Reading a nanobody interface against a bacterial response regulator

The target is a bacterial response regulator transcription factor, possibly a single domain of it: MKKYKVMIIDDDPVIRELLVINLQAKGYETLAMASGHEALEMFSQTVPDLILLDVMMPDIDGWEVLKIVRDHFEPDEVKILMLTAKNTERDKLIGKSILKADEYVTKPFDLPELFRLIEDLLGEQ

The starting nanobody, numbered sequentially rather than by an antibody scheme: QVQLVESGGALVQPGGSLRLSCAASGFTLSRNVVRWYRQAPGKEREWVAGMLIKVGHPSYEDSVKGRFTISRDDARNTVYLQMNSLKPEDTAVYYCNVYPRREYWGQGTQVTVSS

Predicted structure:
Amino acid sequence: MKKYKVMIIDDDPVIRELLVINLQAKGYETLAMASGHEALEMFSQTVPDLILLDVMMPDIDGWEVLKIVRDHFEPDEVKILMLTAKNTERDKLIGKSILKADEYVTKPFDLPELFRLIEDLLGEQ
Amino acid sequence: QVQLVESGGALVQPGGSLRLSCAASGFTLSRNVVRWYRQAPGKEREWVAGMLIKVGHPSYEDSVKGRFTISRDDARNTVYLQMNSLKPEDTAVYYCNVYPRREYWGQGTQVTVSS
């Protein structure tokens, strides 16, 4: 069984810890990044199978990180699930259609539903 | 047909400077990630520096920050590693690597820092 690598990019330490604990319990390898710049540095070393990407971050926002990731990596190389406090249907369309995010989830999120989406993005199980 | 060639390795004195080149042929670097690795005798290969080529974003391993600078020359399809304030512990074979679209490695260039 392949062990998927999931990167969390979120400046909220409570969200990062919550996601790391639950992802590890499901058998995922995790990389927890507290900022957009920290994540960009890691992309020069390795790339995850999936990124859980917070939109609102103080250094660079998640939309800019998404753009940079898509400049270097295609959706069949890296999956991206955006986490945001709020969005409109227009924002979801732009994120998926123009910037090529794979999924979009609004905070606060339901953990069982979030993990169903994660499993769907990475394939079965 | 596809090649990734490092050059510029030499013997230098401690405190000296050296510039390594990584030239790509048969493909363009433009949307790739270029990485420099090094391997000292008896040690595992370790990541040194990398660049997200399209945006020009560089990253460095802690022990080389402030001493090494990675840069690109799009016209020459080449990435450079400028190494300043060299120390004996920088002695290694330096490798260039490109990923993820296609992973390629160069054959390496020897850097020796010694009196």

All structures and effects on binding here are computational predictions, not measurements.

Problem 1. The first trial applies p.Arg31Gln + p.Ser59Thr + p.Tyr99Gln + p.Arg101Gln to the starting nanobody. Both arginines form salt bridges with target Glu74, and Arg31 also hydrogen-bonds to the backbone of target Arg70 and Asp71. Binder Ser59 meets target Glu41, while Tyr99 lies against target Thr46 and Val47. How does the variant compare with the parent, meaning the best design so far?

Solution. It comes out far behind in the prediction, and the parent stays. No reliable bound arrangement emerges. Lost charge pairing and aromatic contact may contribute, but the substitutions cannot be judged separately.

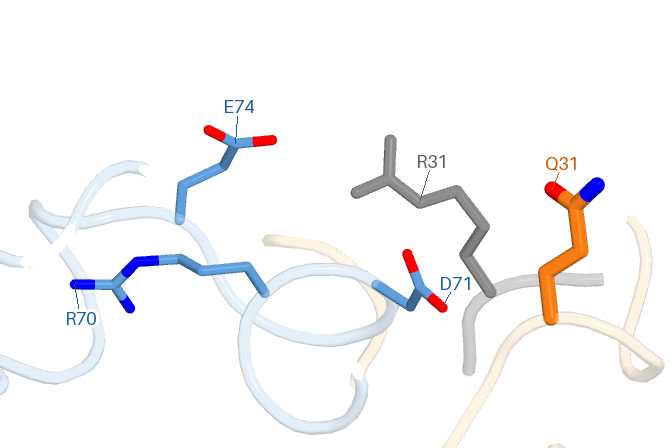
The p.Arg31Gln site is shown with the old side chain in gray, the new one in orange, and target Arg70, Asp71 and Glu74 in blue. The close-ups each come from a single predicted structure, whose polar contacts are dashed; the text follows the consensus of the predictions, so the two can differ.

Problem 2. Binder Leu52, in CDR2, rests against target Phe43 and His72. What does p.Leu52Pro do?

Solution. It is predicted to be strongly deleterious and is dropped. The nanobody can no longer be placed with confidence. Proline has less reach than leucine and restricts the backbone, so it may disturb both the contact and the loop's shape.

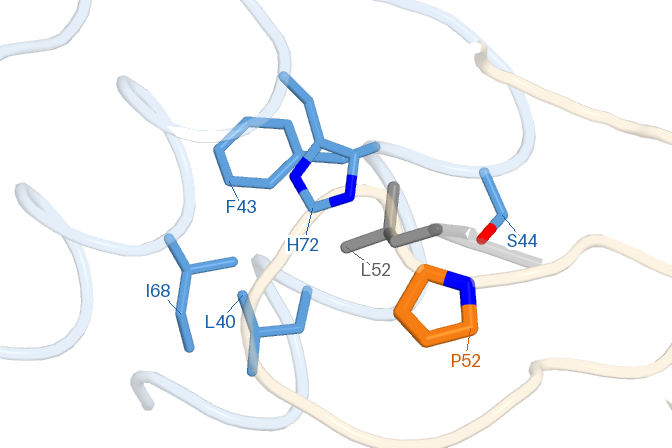
The p.Leu52Pro variant is laid onto the parent's pose, near target Phe43, Ser44 and His72.

Problem 3. Binder Val55, also in CDR2, touches target Ile68 and His72. Does the extra carbon of p.Val55Ile matter?

Solution. The substitution is predicted to be neutral, so valine stays. Isoleucine meets the same partners, suggesting that either branched side chain suits this spot. Hydrogen bonds appear elsewhere, from binder Ser59 to target Glu41 and from the binder's Arg101 backbone to target Glu77, without a net advantage.

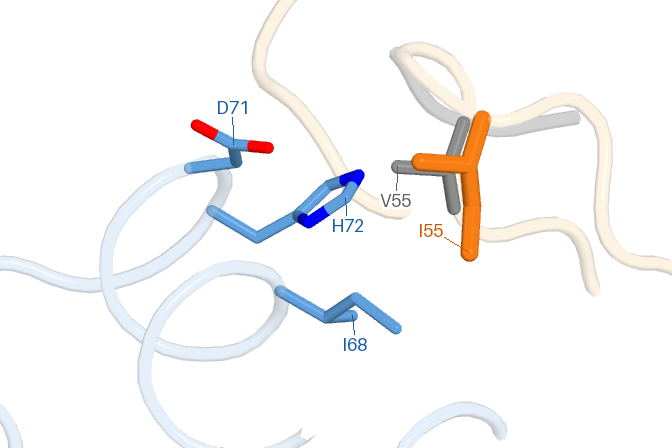
The p.Val55Ile site is shown beside target Ile68, Asp71 and His72.

Problem 4. In CDR3, p.Tyr99Leu replaces the ring lying against target Thr46 and Val47 with a smaller aliphatic group. What follows?

Solution. The variant comes out level in the prediction and is not kept. Leu99 only grazes target Val47, but binder Val33 gains contact with target His72, and binder Pro100 and Arg101 engage target Glu77. These gains may offset the missing ring.

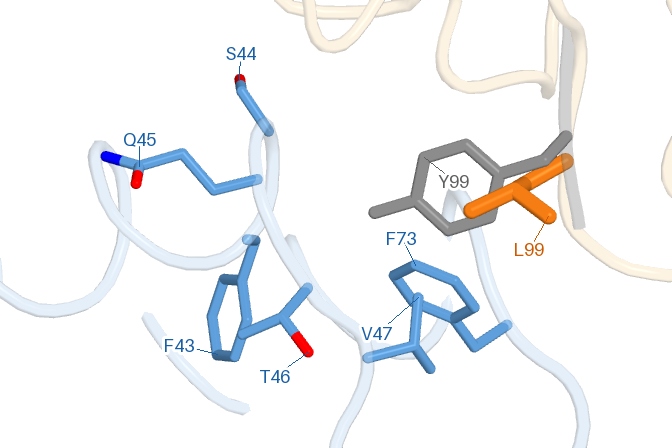
The p.Tyr99Leu site appears with target residues including Thr46, Val47 and Phe73.

Problem 5. Binder Asn32, in CDR1, only brushes target His72. How does p.Asn32Arg fare?

Solution. It comes out ahead in the prediction and becomes the parent. Arg32 itself still makes only that glancing contact. The gains lie elsewhere: binder Arg35, Tyr99 and Pro100 settle against target Gln45, Phe73 and Glu77, respectively. Extra positive charge may suit this acidic surface, but the residue's own contacts do not explain the result.

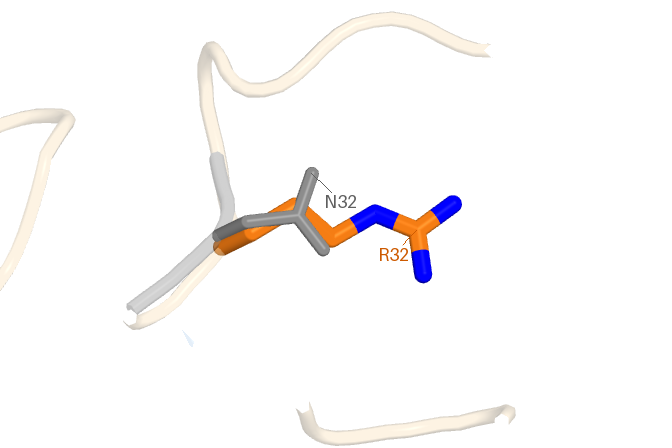
The p.Asn32Arg site is shown with no target residue close enough to draw.

Problem 6. This trial makes p.Arg31Ile + p.Leu52Glu + p.Ile53Thr + p.Tyr99Glu. In the parent, Arg31 engages target Arg70, Asp71 and Glu74, Leu52 meets target Phe43 and His72, and Ile53 skims that histidine. Tyr99 touches target Val47 and Phe73 and hydrogen-bonds to the target's Phe43 backbone. What is the combined effect?

Solution. The set is predicted to be strongly deleterious and is discarded. There is no dependable pose to inspect. Placing glutamates against hydrophobic patches on an acidic target is a plausible cost, though no substitution is isolated.

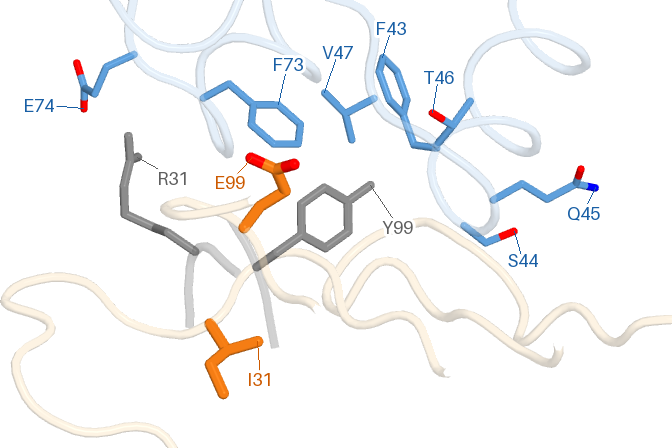
The p.Tyr99Glu and p.Arg31Ile sites are shown with target residues including Phe43, Val47, Phe73 and Glu74.

Problem 7. Consider p.Leu52Ala + p.Lys54Gly + p.Ser59Pro + p.Tyr99Phe. Binder Leu52 and Tyr99 have the contacts just described. Lys54 lies along target Asp71 and His72, its backbone hydrogen-bonding to the latter, and Ser59 bonds to the backbone of target Glu41. Where does this variant land?

Solution. Far behind in the prediction, so the parent stands. Ala52 and Gly54 hardly reach the target, Pro59 rests on target Ser44, and Phe99 keeps only target Val47. Binder Ile53 moves against target Leu40, Phe43 and His72 while binder Val55 loses its contacts, suggesting that CDR2 rearranges into a poorer fit.

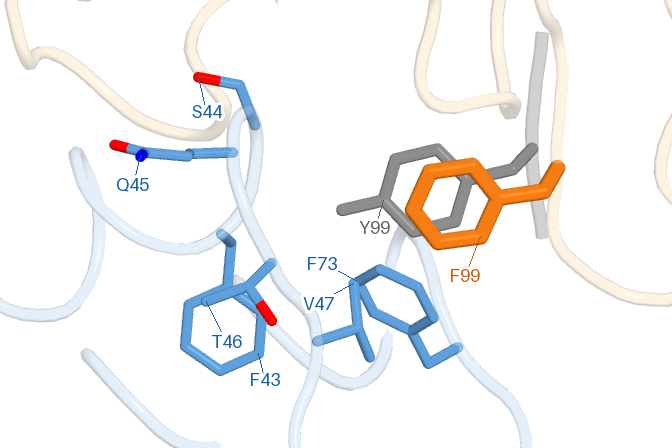
The p.Tyr99Phe site is drawn with target residues including Phe43, Val47 and Phe73.

Problem 8. Binder His57, in CDR2, sits against Leu40 on a target helix. What comes of p.His57Phe?

Solution. Phenylalanine is predicted to be beneficial and is carried forward. It spans target His37, Leu40 and Glu41. The larger, less polar ring probably covers this face of the helix more fully.

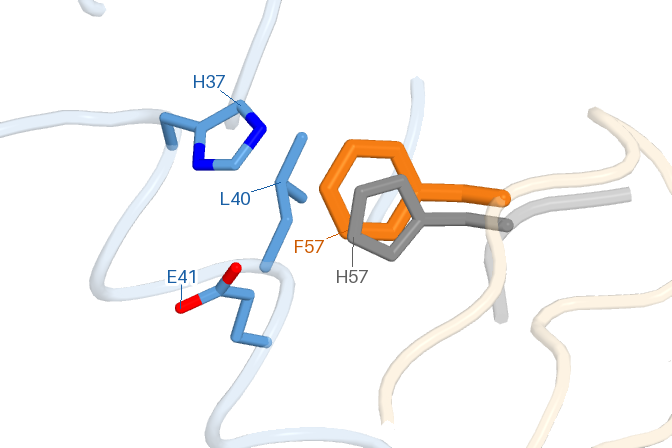
The p.His57Phe site is shown against target His37, Leu40 and Glu41.

Problem 9. Binder Ser59 now touches target Glu41 and hydrogen-bonds both to its backbone and to target Ser44. How does p.Ser59His compare?

Solution. Histidine comes out behind in the prediction, and serine stays. His59 still touches target Glu41 but makes neither bond. Binder Lys54 trades its hold on target His72 for a salt bridge to target Asp71, and binder Arg35 loses its bond to the target's Gln45 backbone. The ring may be too bulky here, shifting the surrounding interface.

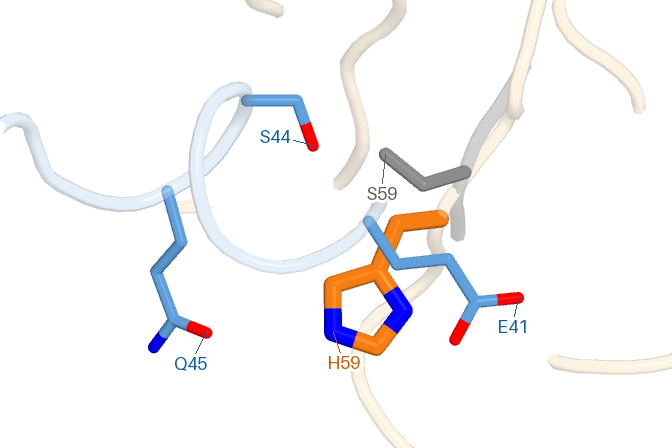
The p.Ser59His site appears beside target Glu41, Ser44 and Gln45.

Problem 10. Binder Pro100, in CDR3, leans on target Phe73 and Glu77. What happens with p.Pro100Lys?

Solution. The variant becomes the parent, coming out ahead in the prediction. Lys100 scarcely reaches target Glu77, but CDR1 changes partners. Binder Arg32 forms salt bridges with target Glu74 and Glu77, while Arg31 moves its bridge from target Glu74 to Asp71 and loses its bond to that aspartate's backbone. The benefit seems indirect, perhaps arising from added charge or a freer loop.

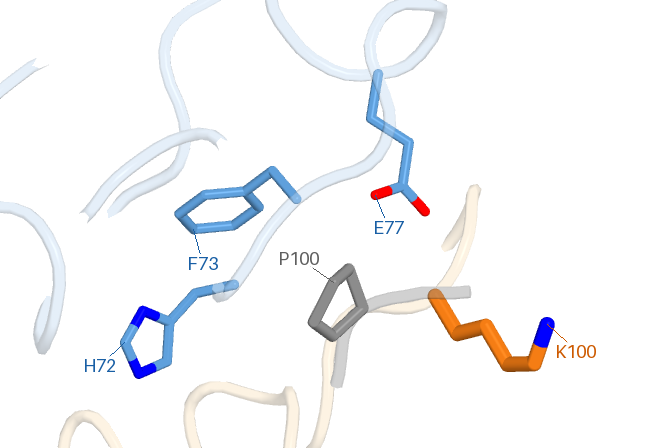
The p.Pro100Lys site is shown with target His72, Phe73 and Glu77.

Problem 11. This trial combines p.Leu29Ile + p.Val55Ile + p.Pro58Ala + p.Arg101Gly. Binder Leu29 and Pro58 have no persistent target contact, and Val55 now touches only target His72. Arg101 forms a salt bridge with target Asp76 and lies against target Glu77, bonding to it through its own backbone. What is the result?

Solution. Together they are predicted to be beneficial, and all are kept. Ile55 reaches both target Ile68 and His72, Gly101 retains only the backbone bond, and Ile29 and Ala58 remain out of steady contact. Binder Val33 and Ser59 pick up target Ser44. Better packing or loop freedom may help, but p.Val55Ile alone is neutral in the earlier prediction, and no single substitution can take the credit.

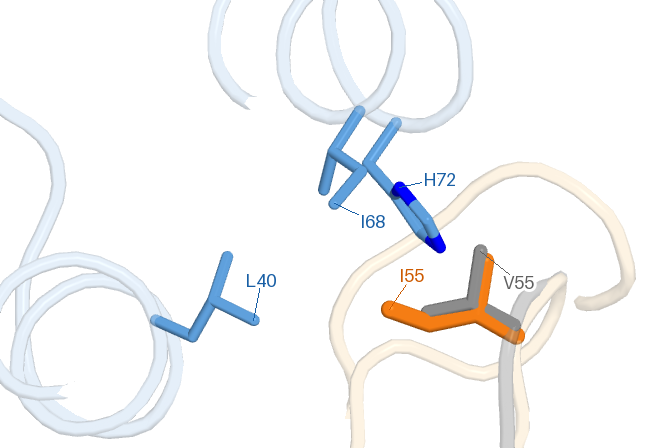
The p.Val55Ile site is drawn with target Leu40, Ile68 and His72.

Problem 12. Take p.Arg31Ser + p.Arg35Gln + p.Leu52Tyr + p.Ile55Val. Binder Arg31 engages target Arg70 and Asp71, and Arg35 hydrogen-bonds to the backbone of target Phe43, Ser44 and Gln45. Leu52 meets target Phe43, Ser44 and His72, and Ile55 meets target Ile68 and His72. How does the set fare?

Solution. It comes out far behind in the prediction and is dropped. Ser31 makes only faint contact, Gln35 holds only target Ser44, and Val55 loses target Ile68. Tyr52 reaches target Leu40 and Ile68 but leaves Phe43, while binder Trp47 and Ser59 lose their bonds to target Ser44. A shorter residue at 35 and a bulkier one at 52 may together unsettle this network.

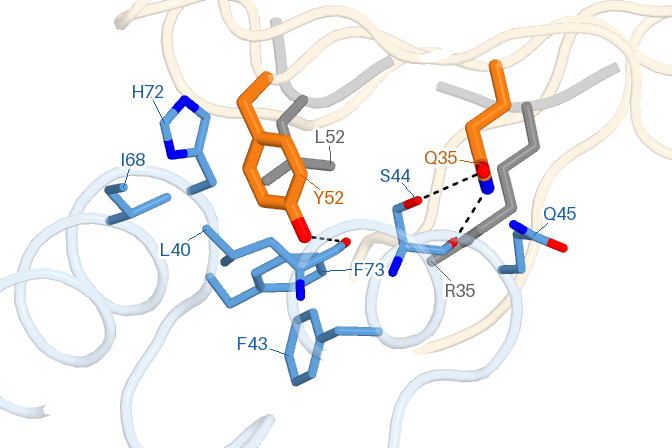
The p.Leu52Tyr and p.Arg35Gln sites appear with target residues including Leu40, Phe43, Ser44 and His72.

Problem 13. Binder Arg35 and Leu52 start from those same parental contacts, Ser59 engages target Glu41 and Ser44, and the Gly101 backbone bonds to target Glu77. What does p.Arg35Asp + p.Leu52Ala + p.Ser59Val + p.Gly101Ala do?

Solution. The combination is predicted to be strongly deleterious, leaving the parent unchanged. No trustworthy docking results, so any explanation is tentative. Aspartate cannot donate arginine's hydrogen bonds to backbone carbonyls, alanine fills less space than leucine, and valine lacks serine's hydroxyl.

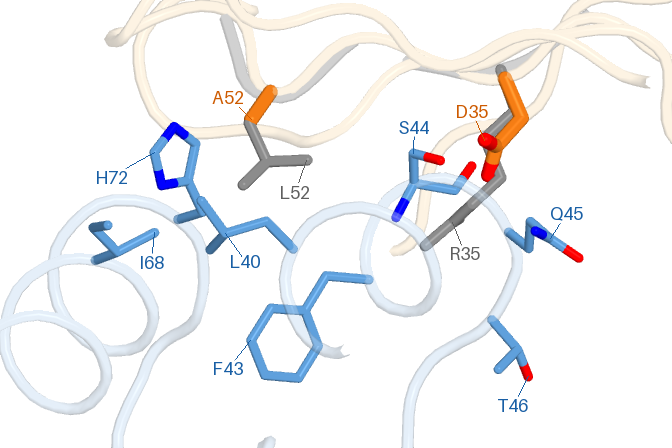
The p.Arg35Asp and p.Leu52Ala sites are laid onto the parent's pose, near target Phe43, Ser44, Gln45 and His72.

Problem 14. This trial makes p.Val33Leu + p.Met51Thr + p.Ile55Gln + p.Phe57Gln. In CDR1, Val33 touches target Ser44, His72 and Phe73. In CDR2, Met51 grazes target Ser44, Ile55 meets target Ile68 and His72, and Phe57 covers target His37, Leu40 and Glu41. What follows?

Solution. The variant falls far behind in the prediction and is set aside. Neither glutamine holds a steady contact, Leu33 meets target Phe43 and Phe73, and Thr51 remains marginal. Binder Leu52 and Ile53 find new contacts, but Arg31 loses its own. Giving up hydrophobic coverage at 55 and 57 is a likely contributor, although the other substitutions may matter too.

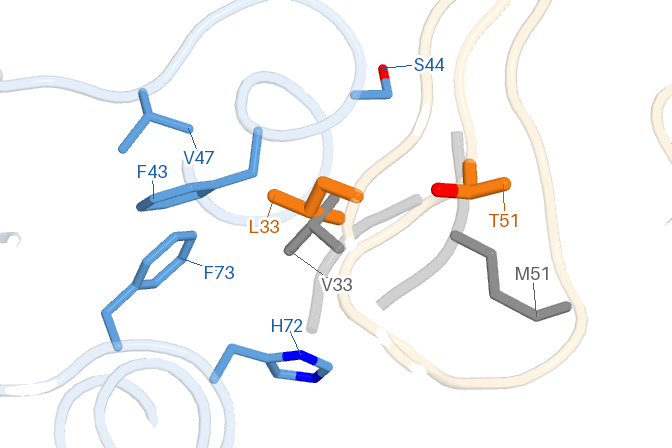
The p.Val33Leu and p.Met51Thr sites are shown with target residues including Phe43, Ser44, His72 and Phe73.

Problem 15. Binder Arg31 forms a salt bridge with target Asp71 and bonds to the backbone of target Arg70. What is the effect of p.Arg31Lys, which keeps the charge?

Solution. It is predicted to be neutral, and arginine stays. Lys31 only brushes target Asp71, His72 and Phe73, suggesting that arginine's bonds add little in this parent.

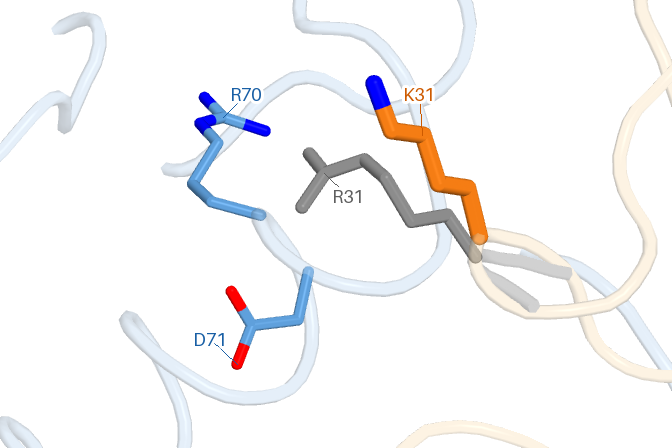
The p.Arg31Lys site is drawn beside target Arg70 and Asp71.

Problem 16. With binder Arg31 again engaging target Arg70 and Asp71, what is the effect of p.Arg31Glu, which reverses the charge?

Solution. This too comes out level in the prediction and is not adopted. Glu31 makes the same light contacts as lysine. The position may be exposed enough for water to screen its charge, a reminder that a modelled salt bridge need not be an important one.

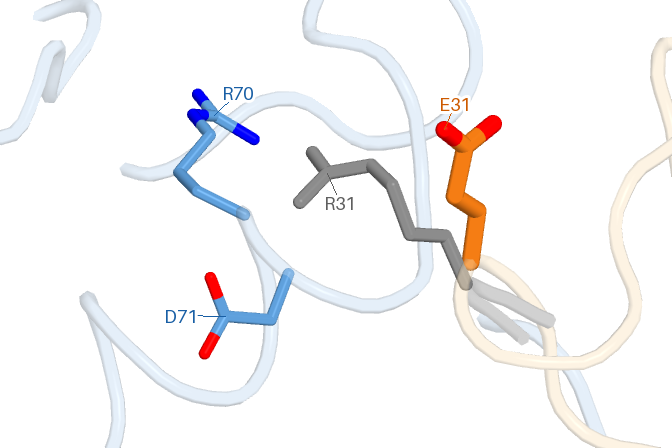
The p.Arg31Glu site is drawn beside target Arg70 and Asp71.

Problem 17. Binder Ile53, in CDR2, just skims target His72. What does p.Ile53Val change?

Solution. Valine is predicted to be neutral, so the parent stands. It skims the same histidine, and the missing carbon probably contributes little. Binder Arg31 and Tyr37 lose their bonds to the backbone of target Arg70 and Gln45, respectively, at no evident cost.

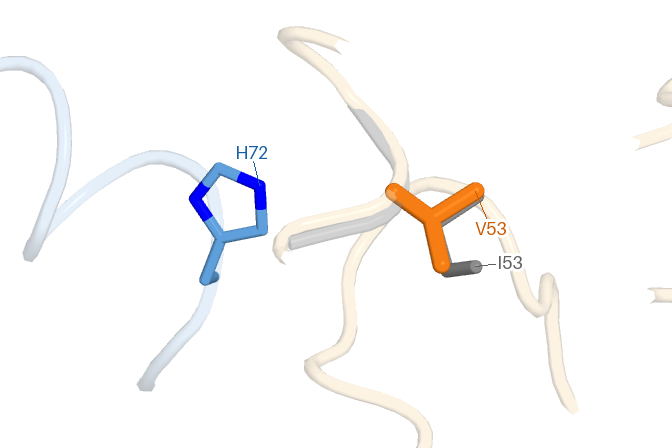
The p.Ile53Val site is shown with target His72.

The best design overall comes from trial 11 and is far ahead of the start in the prediction, with a confidently modelled interface. It carries p.Leu29Ile + p.Asn32Arg + p.Val55Ile + p.His57Phe + p.Pro58Ala + p.Pro100Lys + p.Arg101Gly.

Its sequence is: QVQLVESGGALVQPGGSLRLSCAASGFTISRRVVRWYRQAPGKEREWVAGMLIKIGFASYEDSVKGRFTISRDDARNTVYLQMNSLKPEDTAVYYCNVYKGREYWGQGTQVTVSS

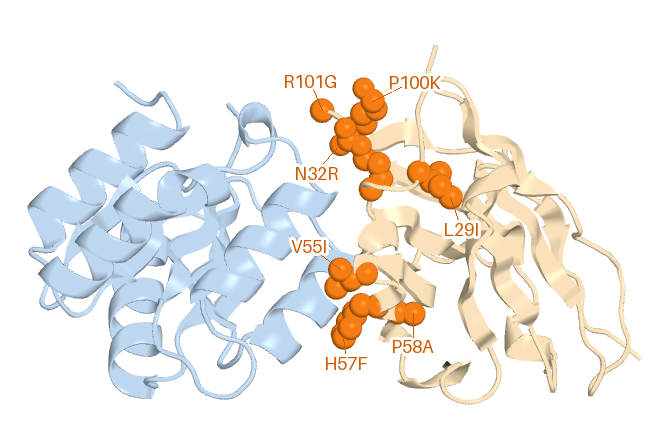
The whole final complex shows the target in pale blue and the binder in pale orange, with side chains that differ from the start as orange spheres.

Against this target, the predictions favor a hydrophobic CDR2 face: Leu52 against target Phe43 and His72, isoleucine or valine at 55 against target Ile68 and His72, and Phe57 across target His37, Leu40 and Glu41. Beside it, binder Arg35, framework Trp47 and a small Ser59 supply hydrogen bonds around target Ser44, while binder Val33 and Lys54 lie against target His72. Of these supporting residues, only Ser59 is tested alone. Positive side chains are favored at binder positions 32 and 100, near target Glu74 and Glu77. Binder positions 31, 53 and 99 tolerate the single substitutions tried, and 101 can manage with a backbone bond.

The predictions argue against proline at binder position 52 and histidine at 59. Every variant that replaces Leu52 falls far behind, although most carry other substitutions. With the same caution about combined changes, they discourage removing Arg35 or placing polar glutamines at 55 and 57.